# Substitutions in a minibinder against bacterial gluconokinase

Target, bacterial gluconokinase: MSDGRYVVMGVSGCGKSLIGAMLAARLGAIFHDGDDLHPPANVAKMARGTPLTDADRAPWLDEVGRVLRVPNIVVACSALRRIYRARITEAAGAPVTFLYLRGTRATLQARVSNRPGHFMPAALLDSQLATLEEPGPEERAVTADIEQPPDAVVAALIAGLQAEGAPS

Starting design, an 82-residue minibinder: DDDDDDDDEDDEEAKIKFEFRLYNLYKVLKLEIKRIIKDILKRSGNDDPRVYEFLVDFFEERLGEFMYEIQDAFNSFLDFIN

Predicted structure:
């Protein structure tokens, strides 16, 4: 675990940054919010209101992977599609474990509705759920349900990492 | 004309497009707020991460509330003109 490279993944509103920061504190690891890793060209595109394409995401996913070249690190990144996760892993050049925060639509919707200081478009959740490809059995992944307190989610992730066995 | 289901879909489509454009702006503004706070604290010699986290949380919460107000105003405007 202390040599691991972790990405906390899931749709917006699932708690990626909170859970990621808490996990990093428990592991004594570095934490990065993946949204902070967008190249300036992507930030400029978003400022103009232009949606990002997969071509725009590619260098961002490469930067996420580059940060993961340092062991004992946790990055929060939605990583919703299998090809995104593969690209991150390739750019890291080492095994990456994806920590999937799973929630029902009802739970995720309720969290968005109960956070008035956090702006999230109503349609964004459905779009992200439609895009989401849950990690398959062939991927290095641990799944934790979010229908429990954050401490329990972090404990479940740690337990799943220990059960999946050898740290890389 | 009698593609008038287009009018309802156009209003909903306009609200959704505005919401996503506003969300993108919100994300960019959050990044700029973080940069500005980091720069100010660096110049002042303050390296306490708790001060940084407090300021970021304070401004991001206000920004999020403001974004909801802008969205509500836009939706009300569309409802008014239709």
């Amino acid at each position: 675990m202390s040599d691991g490279r972790y990405v906390v993944m899931g749709v917006s509103g699932c708690g990626k940054s909170l859970i990621g920061a808490m996990l990093a504190a428990r592991l004594g690891a570095i934490f990065h919010d993946g949204d902070d890793l967008h190249p300036p060209a992507n930030v400029a595109k978003m400022a103009r209101g232009t949606p990002l394409t997969d071509a725009d995401r590619a260098p961002w996913l490469d930067e996420v992977g580059r940060v993961l070249r340092v062991p004992n690190i946790v990055v929060a990144c939605s990583a919703l599609r299998r090809i995104y996760r593969a690209r991150i892993t390739e750019a890291a050049g080492a095994p990456v474990t994806f920590l999937y925060l799973r929630g029902t639509r009802a739970t995720l919707q309720a969290r968005v509705s109960n956070r008035p200081g956090h702006f999230m478009p109503a349609a964004l959740l459905d779009s992200q759920l439609a895009t989401l490809e849950e990690p398959g059995p062939e991927e290095r992944a641990v799944t934790a349900d979010i229908e429990q307190p954050p401490d329990a989610v972090v404990a479940a992730l740690i337990a799943g990492l220990q059960a999946e066995g050898a740290p890389s | 004309d009698d593609d008038d289901d287009d009018d309802d879909e156009d209003d909903e489509e306009a609200k959704i497009k505005f919401e996503f454009r506003l969300y993108n702006l919100y994300k960019v503004l959050k990044l700029e707020i973080k940069r500005i706070i980091k720069d100010i604290l660096k110049r002042s010699g303050n390296d306490d991460p708790r001060v940084y986290e407090f300021l970021v949380d304070f401004f991001e919460e206000r920004l999020g509330e403001f974004m909801y107000e802008i969205q509500d105003a836009f939706n009300s405007f569309l409802d008014f003109i239709n």

The site draws on two main stretches of the target. One runs from the acidic D33, D35 and D36 through helical V43 and M46 to the G49–L52 loop. The other includes the P116–P121 loop, with aromatic F119, and the helix bearing A123 and L124. All structures and outcomes here are computed predictions of the interface, not measurements.

Substitutions always refer to the binder, which starts without a reliably predicted position on the target.

## 1. F20L/K27L

Grafting F20L/K27L onto the starting design loosens its predicted grip. An aromatic ring and a positive charge on binder helix 1 both give way to leucine. Neither design can be placed reliably, so contacts cannot explain the decline, and the starting design stays.

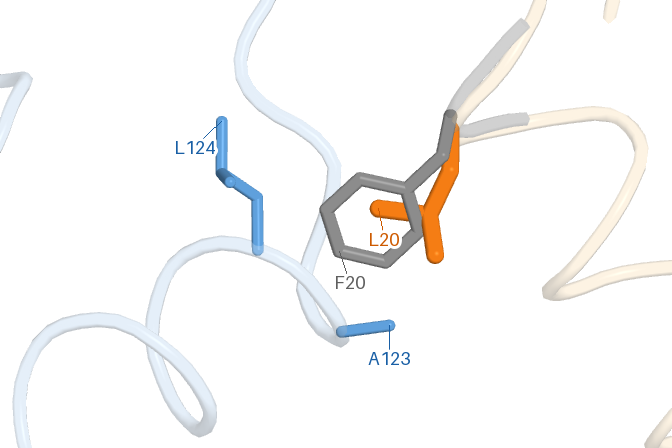
F20L near target A123 and L124, with the old side chain in gray, the new one in orange and target residues in blue. Dashes in these pictures mark polar contacts in a single prediction; the discussion ignores those that don't recur across predictions.

## 2. Y23F/N24Y

For the Y23F/N24Y mutant, predicted affinity improves, and a credible binding position emerges. On helix 1, binder F23 nestles against target F119, M120, P121 and L124, while binder Y24 meets target M46 and P51. Removing a hydroxyl at 23 and adding a ring at 24 plausibly suit these nonpolar surfaces, though their effects cannot be separated. Both substitutions are carried forward.

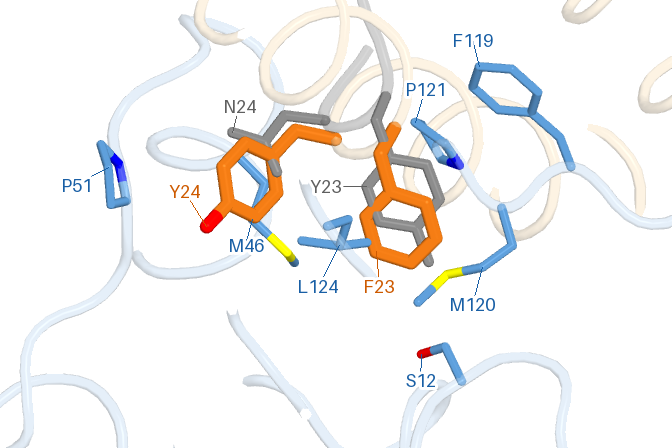
Y23F/N24Y with target M46, P51, F119, M120, P121 and L124.

## 3. F20R/F23R

With F20R/F23R, the binder is expected to bind far less readily, and its placement becomes uncertain again. Binder F20 had rested on target A123, L124 and S127, next to the patch under binder F23. Charged arginines probably fit this mostly hydrophobic surface poorly. The mutant is dropped.

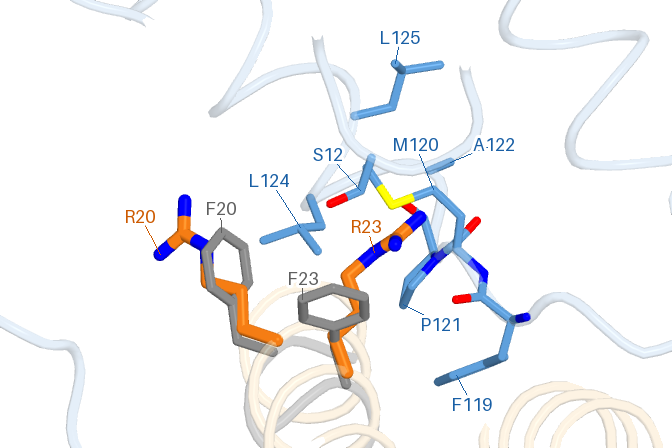
F20R/F23R laid onto the earlier design's pose, near target F119, M120, P121 and L124.

## 4. Y24W/K27R

Adding Y24W/K27R to the best design so far weakens its modelled hold. Binder W24 keeps target M46 and P51 and also reaches G49 and L52. Binder R27 retains the salt bridge to target D35 but lacks lysine's packing against D35 and M46. Binder E19 also loses its hydrogen bond to the target A123 backbone. The bulkier pair may shift the helix, and it is not kept.

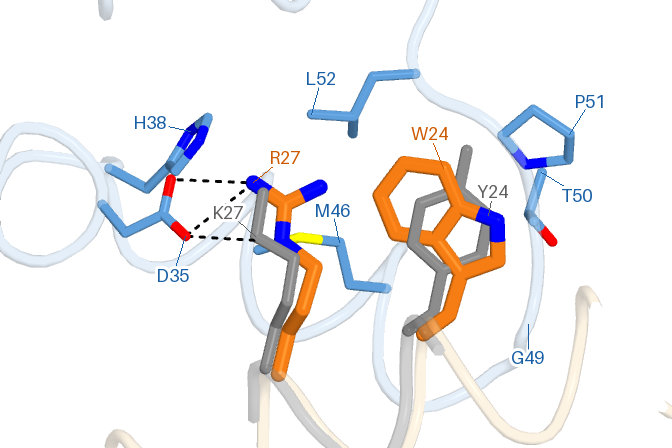
Y24W/K27R with target D35, M46, G49, P51 and L52.

## 5. E19N/L25G

For E19N/L25G, computed affinity declines. The shorter binder N19 still meets target P121 but no longer bonds to the A123 backbone, and binder F20 slips off target S127. Glycine at binder 25 gives up a faint contact with target M46 and may make helix 1 less stable. Either substitution could be responsible, and neither is retained.

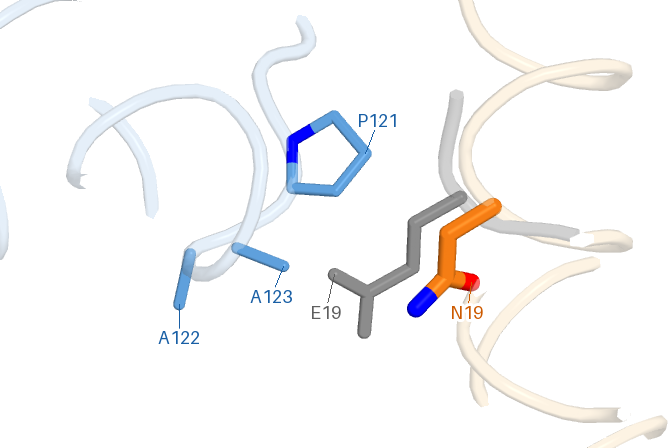
E19N beside target P121, A122 and A123.

## 6. Y24Q/M67L

Carrying Y24Q/M67L, the binder is predicted to bind less readily. Binder Q24 keeps target M46 but loses P51, whereas binder L67, on helix 2, meets target F119 as methionine did. Binder R21 gains contact with target G49, but binder E19 and K27 lose their polar links to target A123 and D35, respectively. The missing ring is a plausible cause, though not isolated. The pair is set aside.

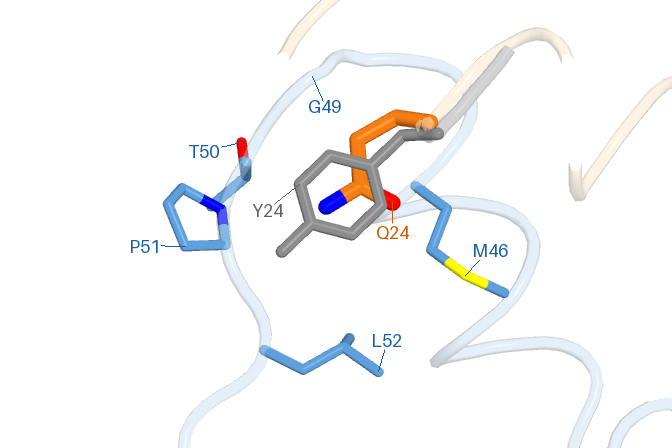
Y24Q with target M46 and the G49–L52 loop.

## 7. R21I/E61Q

Grafting R21I/E61Q onto the best design so far leaves its predicted grip about the same. Binder position 21 trades a hydrogen bond to the target R48 backbone for a glancing contact with G49. On helix 2, binder Q61 lies against target P116 and G117 as glutamate did, suggesting the charge matters little. Elsewhere, binder L25 gains target A47, binder L31 loses target V43, and binder Y68 loses its bond to target V112. The mutant is not adopted.

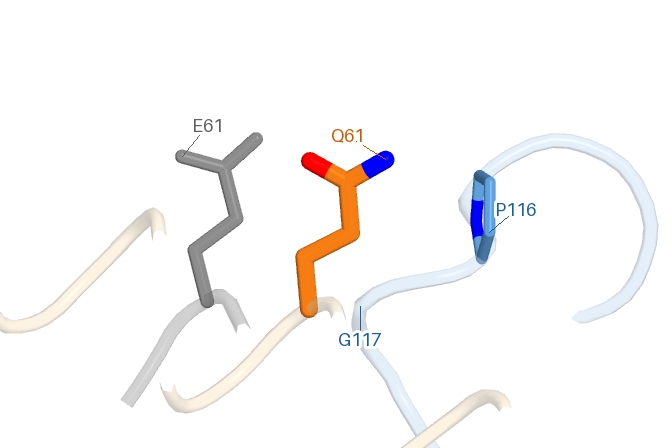
E61Q beside target P116 and G117.

## 8. L22P/K27R

For L22P/K27R, predicted affinity falls sharply, and no dependable placement remains. Binder L22 had leaned on target F119, and binder K27 had paired with target D35. Proline lacks the backbone NH that a helix needs and probably distorts helix 1. It is the likelier cause, since mutant 4 still docked with K27R. Both substitutions are discarded.

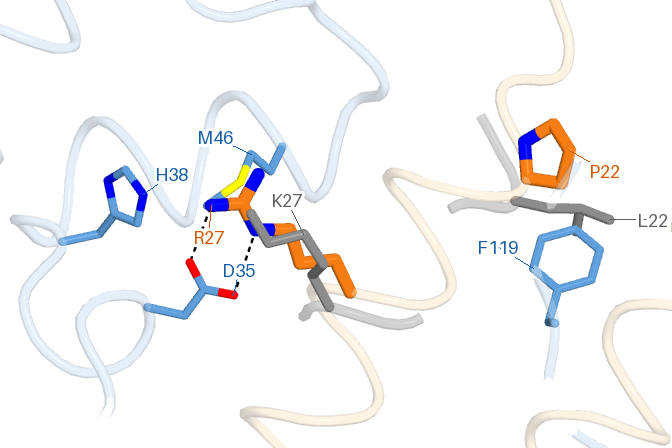
L22P/K27R with target D35, H38, M46 and F119.

## 9. L25F/Y68L

With L25F/Y68L, the binder is expected to bind less readily. Binder F25 only grazes target M46 and A47. Binder L68 keeps target F119 but cannot make tyrosine's hydrogen bonds to the V112, H118 and M120 backbone. Binder E19 and Y26 also lose bonds to the target backbone, and binder L31 leaves target V43. The losses span both helices, making the cause hard to locate. The pair is dropped.

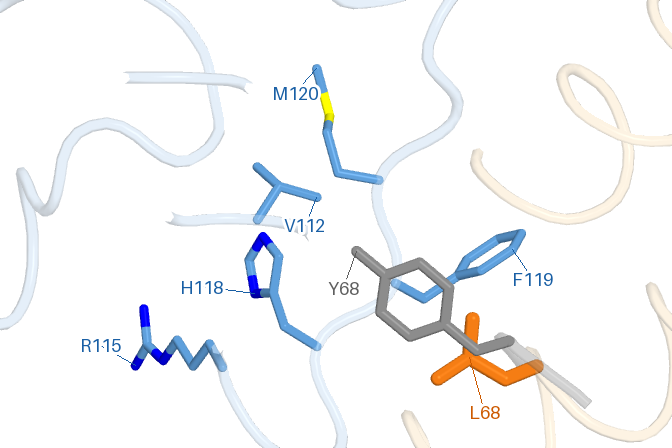
Y68L with target V112, H118, F119 and M120.

## 10. L25M/V28G/G64S

Adding L25M/V28G/G64S to the best design so far greatly tightens its modelled grip. Binder M25 forms a backbone-to-backbone hydrogen bond with target M46 and rests against G49. Binder G28 only skims target V43, M46 and A47, where valine had packed. On helix 2, binder S64 turns a faint contact into packing against target G117 and H118, with a hydrogen bond to the G117 backbone.

Removing valine may let helix 1 settle closer: binder Y24, L31 and E32 gain target T50, D35 and V43, respectively. In exchange, binder Y26 loses its bond to target F119, binder L31 leaves target D36, and binder K34 loses its salt bridge to target D33. No substitution can take sole credit, and all three are carried forward.

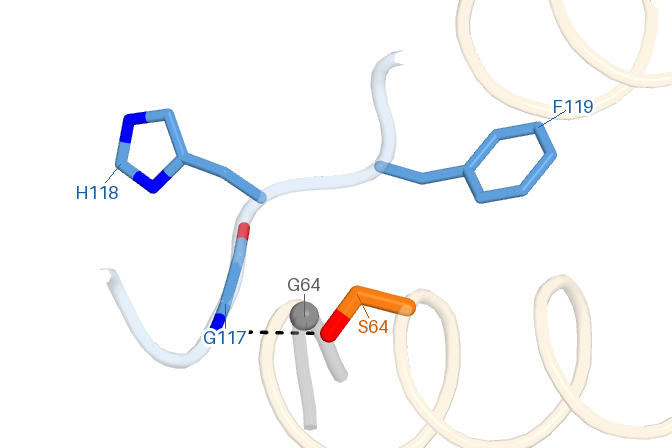
G64S beside target G117, H118 and F119.

## 11. M25S/Y26I/G28F

For M25S/Y26I/G28F, computed affinity drops steeply, and the binder can no longer be placed with confidence. Phenylalanine at binder 28 may collide with target V43, M46 and A47. The mutant also removes the methionine that met target G49 and the tyrosine that engaged target G117 and F119, so crowding is only one explanation. It is discarded.

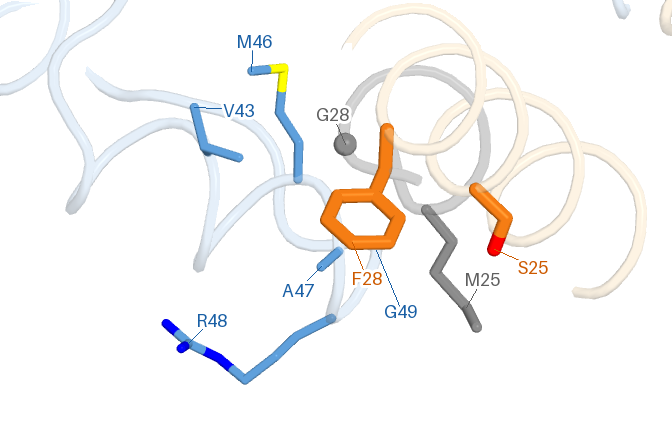
G28F and M25S with target V43, M46, A47, R48 and G49.

## 12. F23S/Y26M

Carrying F23S/Y26M, the binder is predicted to bind less readily. Binder S23 contacts target F119 and L124 but loses M120 and P121; serine is probably too small and polar for this patch. Binder M26 keeps target F119 without the bond to G117. Binder Y24 also loses target M46, and binder Y68 its bond to target M120. Neither substitution is kept.

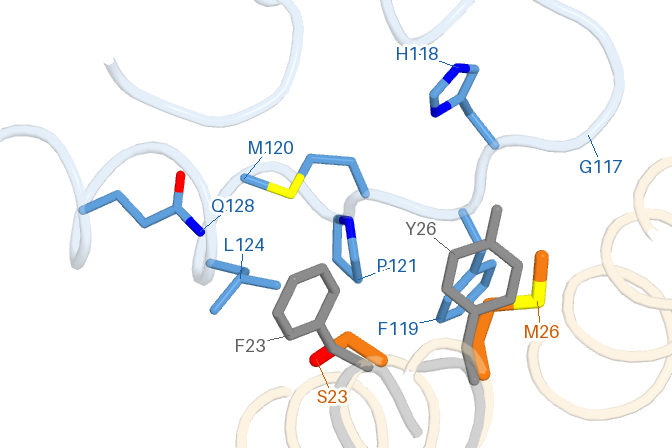
F23S/Y26M with target G117, F119, M120, P121 and L124.

## 13. K34Y/S64V

Grafting K34Y/S64V onto the best design so far loosens its predicted grip. Binder Y34 merely brushes target D36, where lysine made a salt bridge. Binder V64 lies against target G117, H118 and F119 but has no hydroxyl for the G117 backbone, and binder Y26 loses its bond there too. Added nonpolar contact apparently fails to repay the polar losses. The pair is dropped.

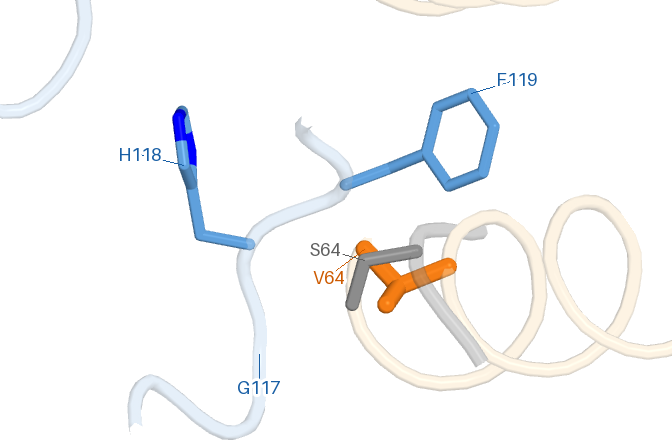
S64V beside target G117, H118 and F119.

## 14. R21M/E60V

For R21M/E60V, predicted affinity improves. Binder M21 gives up arginine's hydrogen bond to the target R48 backbone and settles against G49. On helix 2, binder V60 sits against target G117, which glutamate hardly reached, and binder E19 adds packing against target A123. Glycines leave their backbone exposed, and nonpolar side chains may cover it well. Both substitutions are carried forward, their separate contributions unknown.

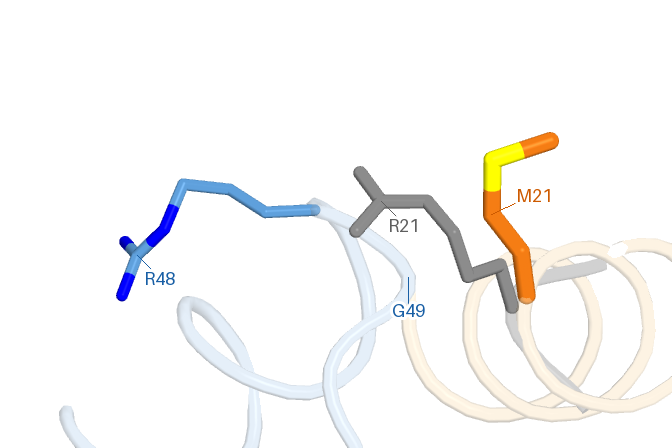
R21M beside target R48 and G49.

## 15. Y24L/L31F

With Y24L/L31F, the binder is expected to bind less readily. Binder L24 meets the same target residues as tyrosine, while binder F31 keeps target V43 and trades D35 for D36. Binder F23 loses target M120 and binder M25 loses target G49, suggesting that the new shapes disturb how helix 1 sits. The mutant is set aside.

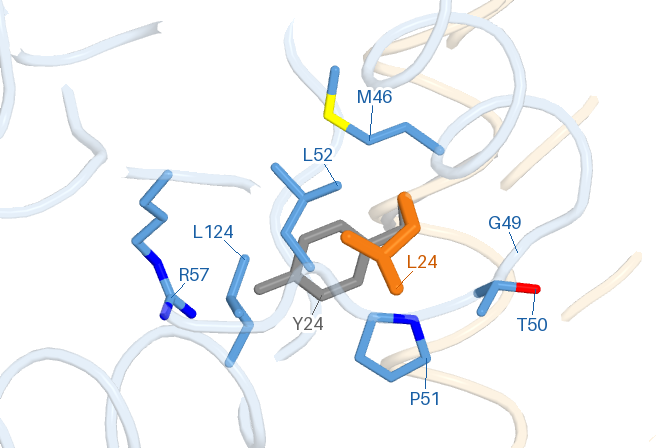
Y24L with target M46, G49, T50 and P51.

## 16. Y26F/E61R

Adding Y26F/E61R to the best design so far leaves its modelled hold essentially unchanged. Binder F26 loses the hydrogen bond to target G117 but keeps its ring against H118 and F119. Binder R61 still meets target P116 despite the reversed charge. Both the hydroxyl and the acid appear dispensable, unless their effects cancel. The pair is not adopted.

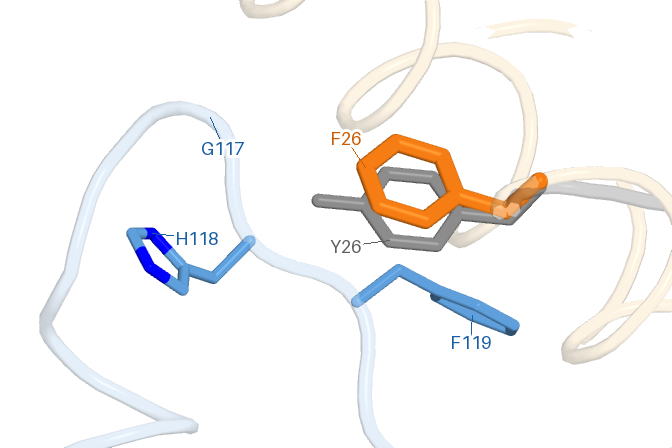
Y26F beside target G117, H118 and F119.

## 17. D5P/F20E

For D5P/F20E, computed affinity holds steady. Binder position 5 has no lasting target contact in either form, and proline may be tolerated so near the chain's start. Binder E20 keeps target L124, loses A123 and S127, and gains P51. A ring at 20 thus seems optional, which points toward F23R as the greater problem in mutant 3. The best design so far stays.

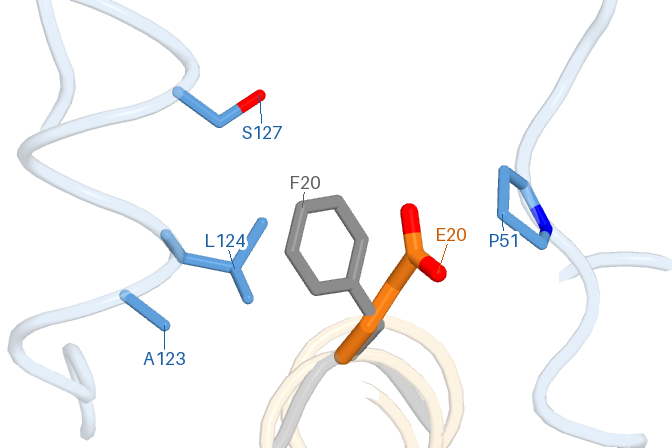
F20E with target P51, A123, L124 and S127.

## 18. R35K/P49E

Carrying R35K/P49E, the binder is predicted to bind much as before. Binder positions 35, on helix 1, and 49, on helix 2, make no persistent target contact before or after, which probably explains the result. Neither substitution is retained.

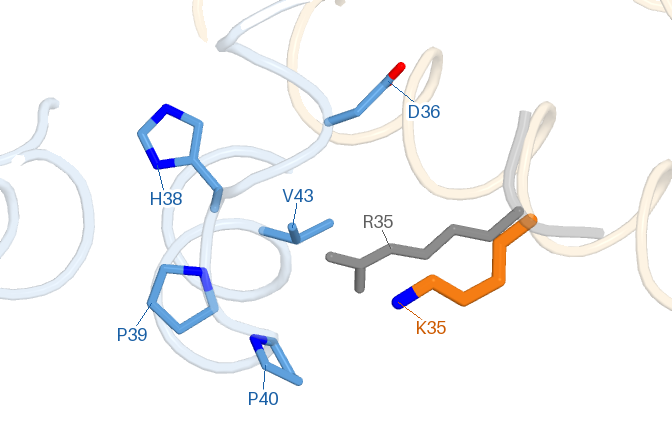
R35K with target D36, H38, P39, P40 and V43.

## The final design

The best design overall is mutant 14, which carries R21M/Y23F/N24Y/L25M/V28G/E60V/G64S. Its predicted binding is far better than the starting design's, and its interface is modelled with confidence.

Final sequence: DDDDDDDDEDDEEAKIKFEFMLFYMYKGLKLEIKRIIKDILKRSGNDDPRVYEFLVDFFVERLSEFMYEIQDAFNSFLDFIN

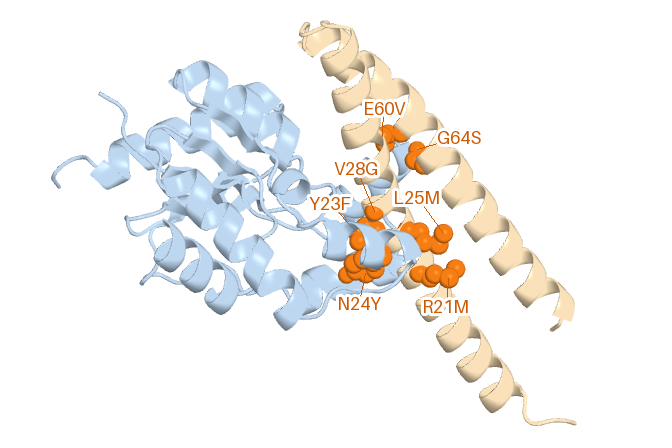
The whole final complex, with the target in pale blue, the binder in pale orange and side chains that differ from the start as orange spheres.

## What this target wants from a binder

The predictions favor a helix that spans both stretches of the site with an aromatic pair at its center: binder F23 against target M120, P121 and L124, and binder Y24 against target M46 and G49–P51. Nearby, they favor methionines at binder 21 and 25 over target G49, together with glycine at binder 28, facing the target helix.

Target F119 is surrounded by binder L22, Y26, M67, Y68 and Q71. Beside it, target G117 appears to suit a nonpolar side chain at binder 60 and a small hydrogen-bond donor at binder 64. Polar links complete the interface: binder E19 bonds to the target A123 backbone, binder K27 pairs with target D35, and binder K34 with target D33 and D36. Binder positions 5, 20, 35, 49 and 61 look more tolerant.

The predictions disfavor charged or small polar residues at binder 23, proline at 22, a bulky residue at 28, and the replacements tried for Y24. They also disfavor giving up the polar links of binder E19, K34 and S64. Since every mutant combines substitutions, each of these preferences remains an inference.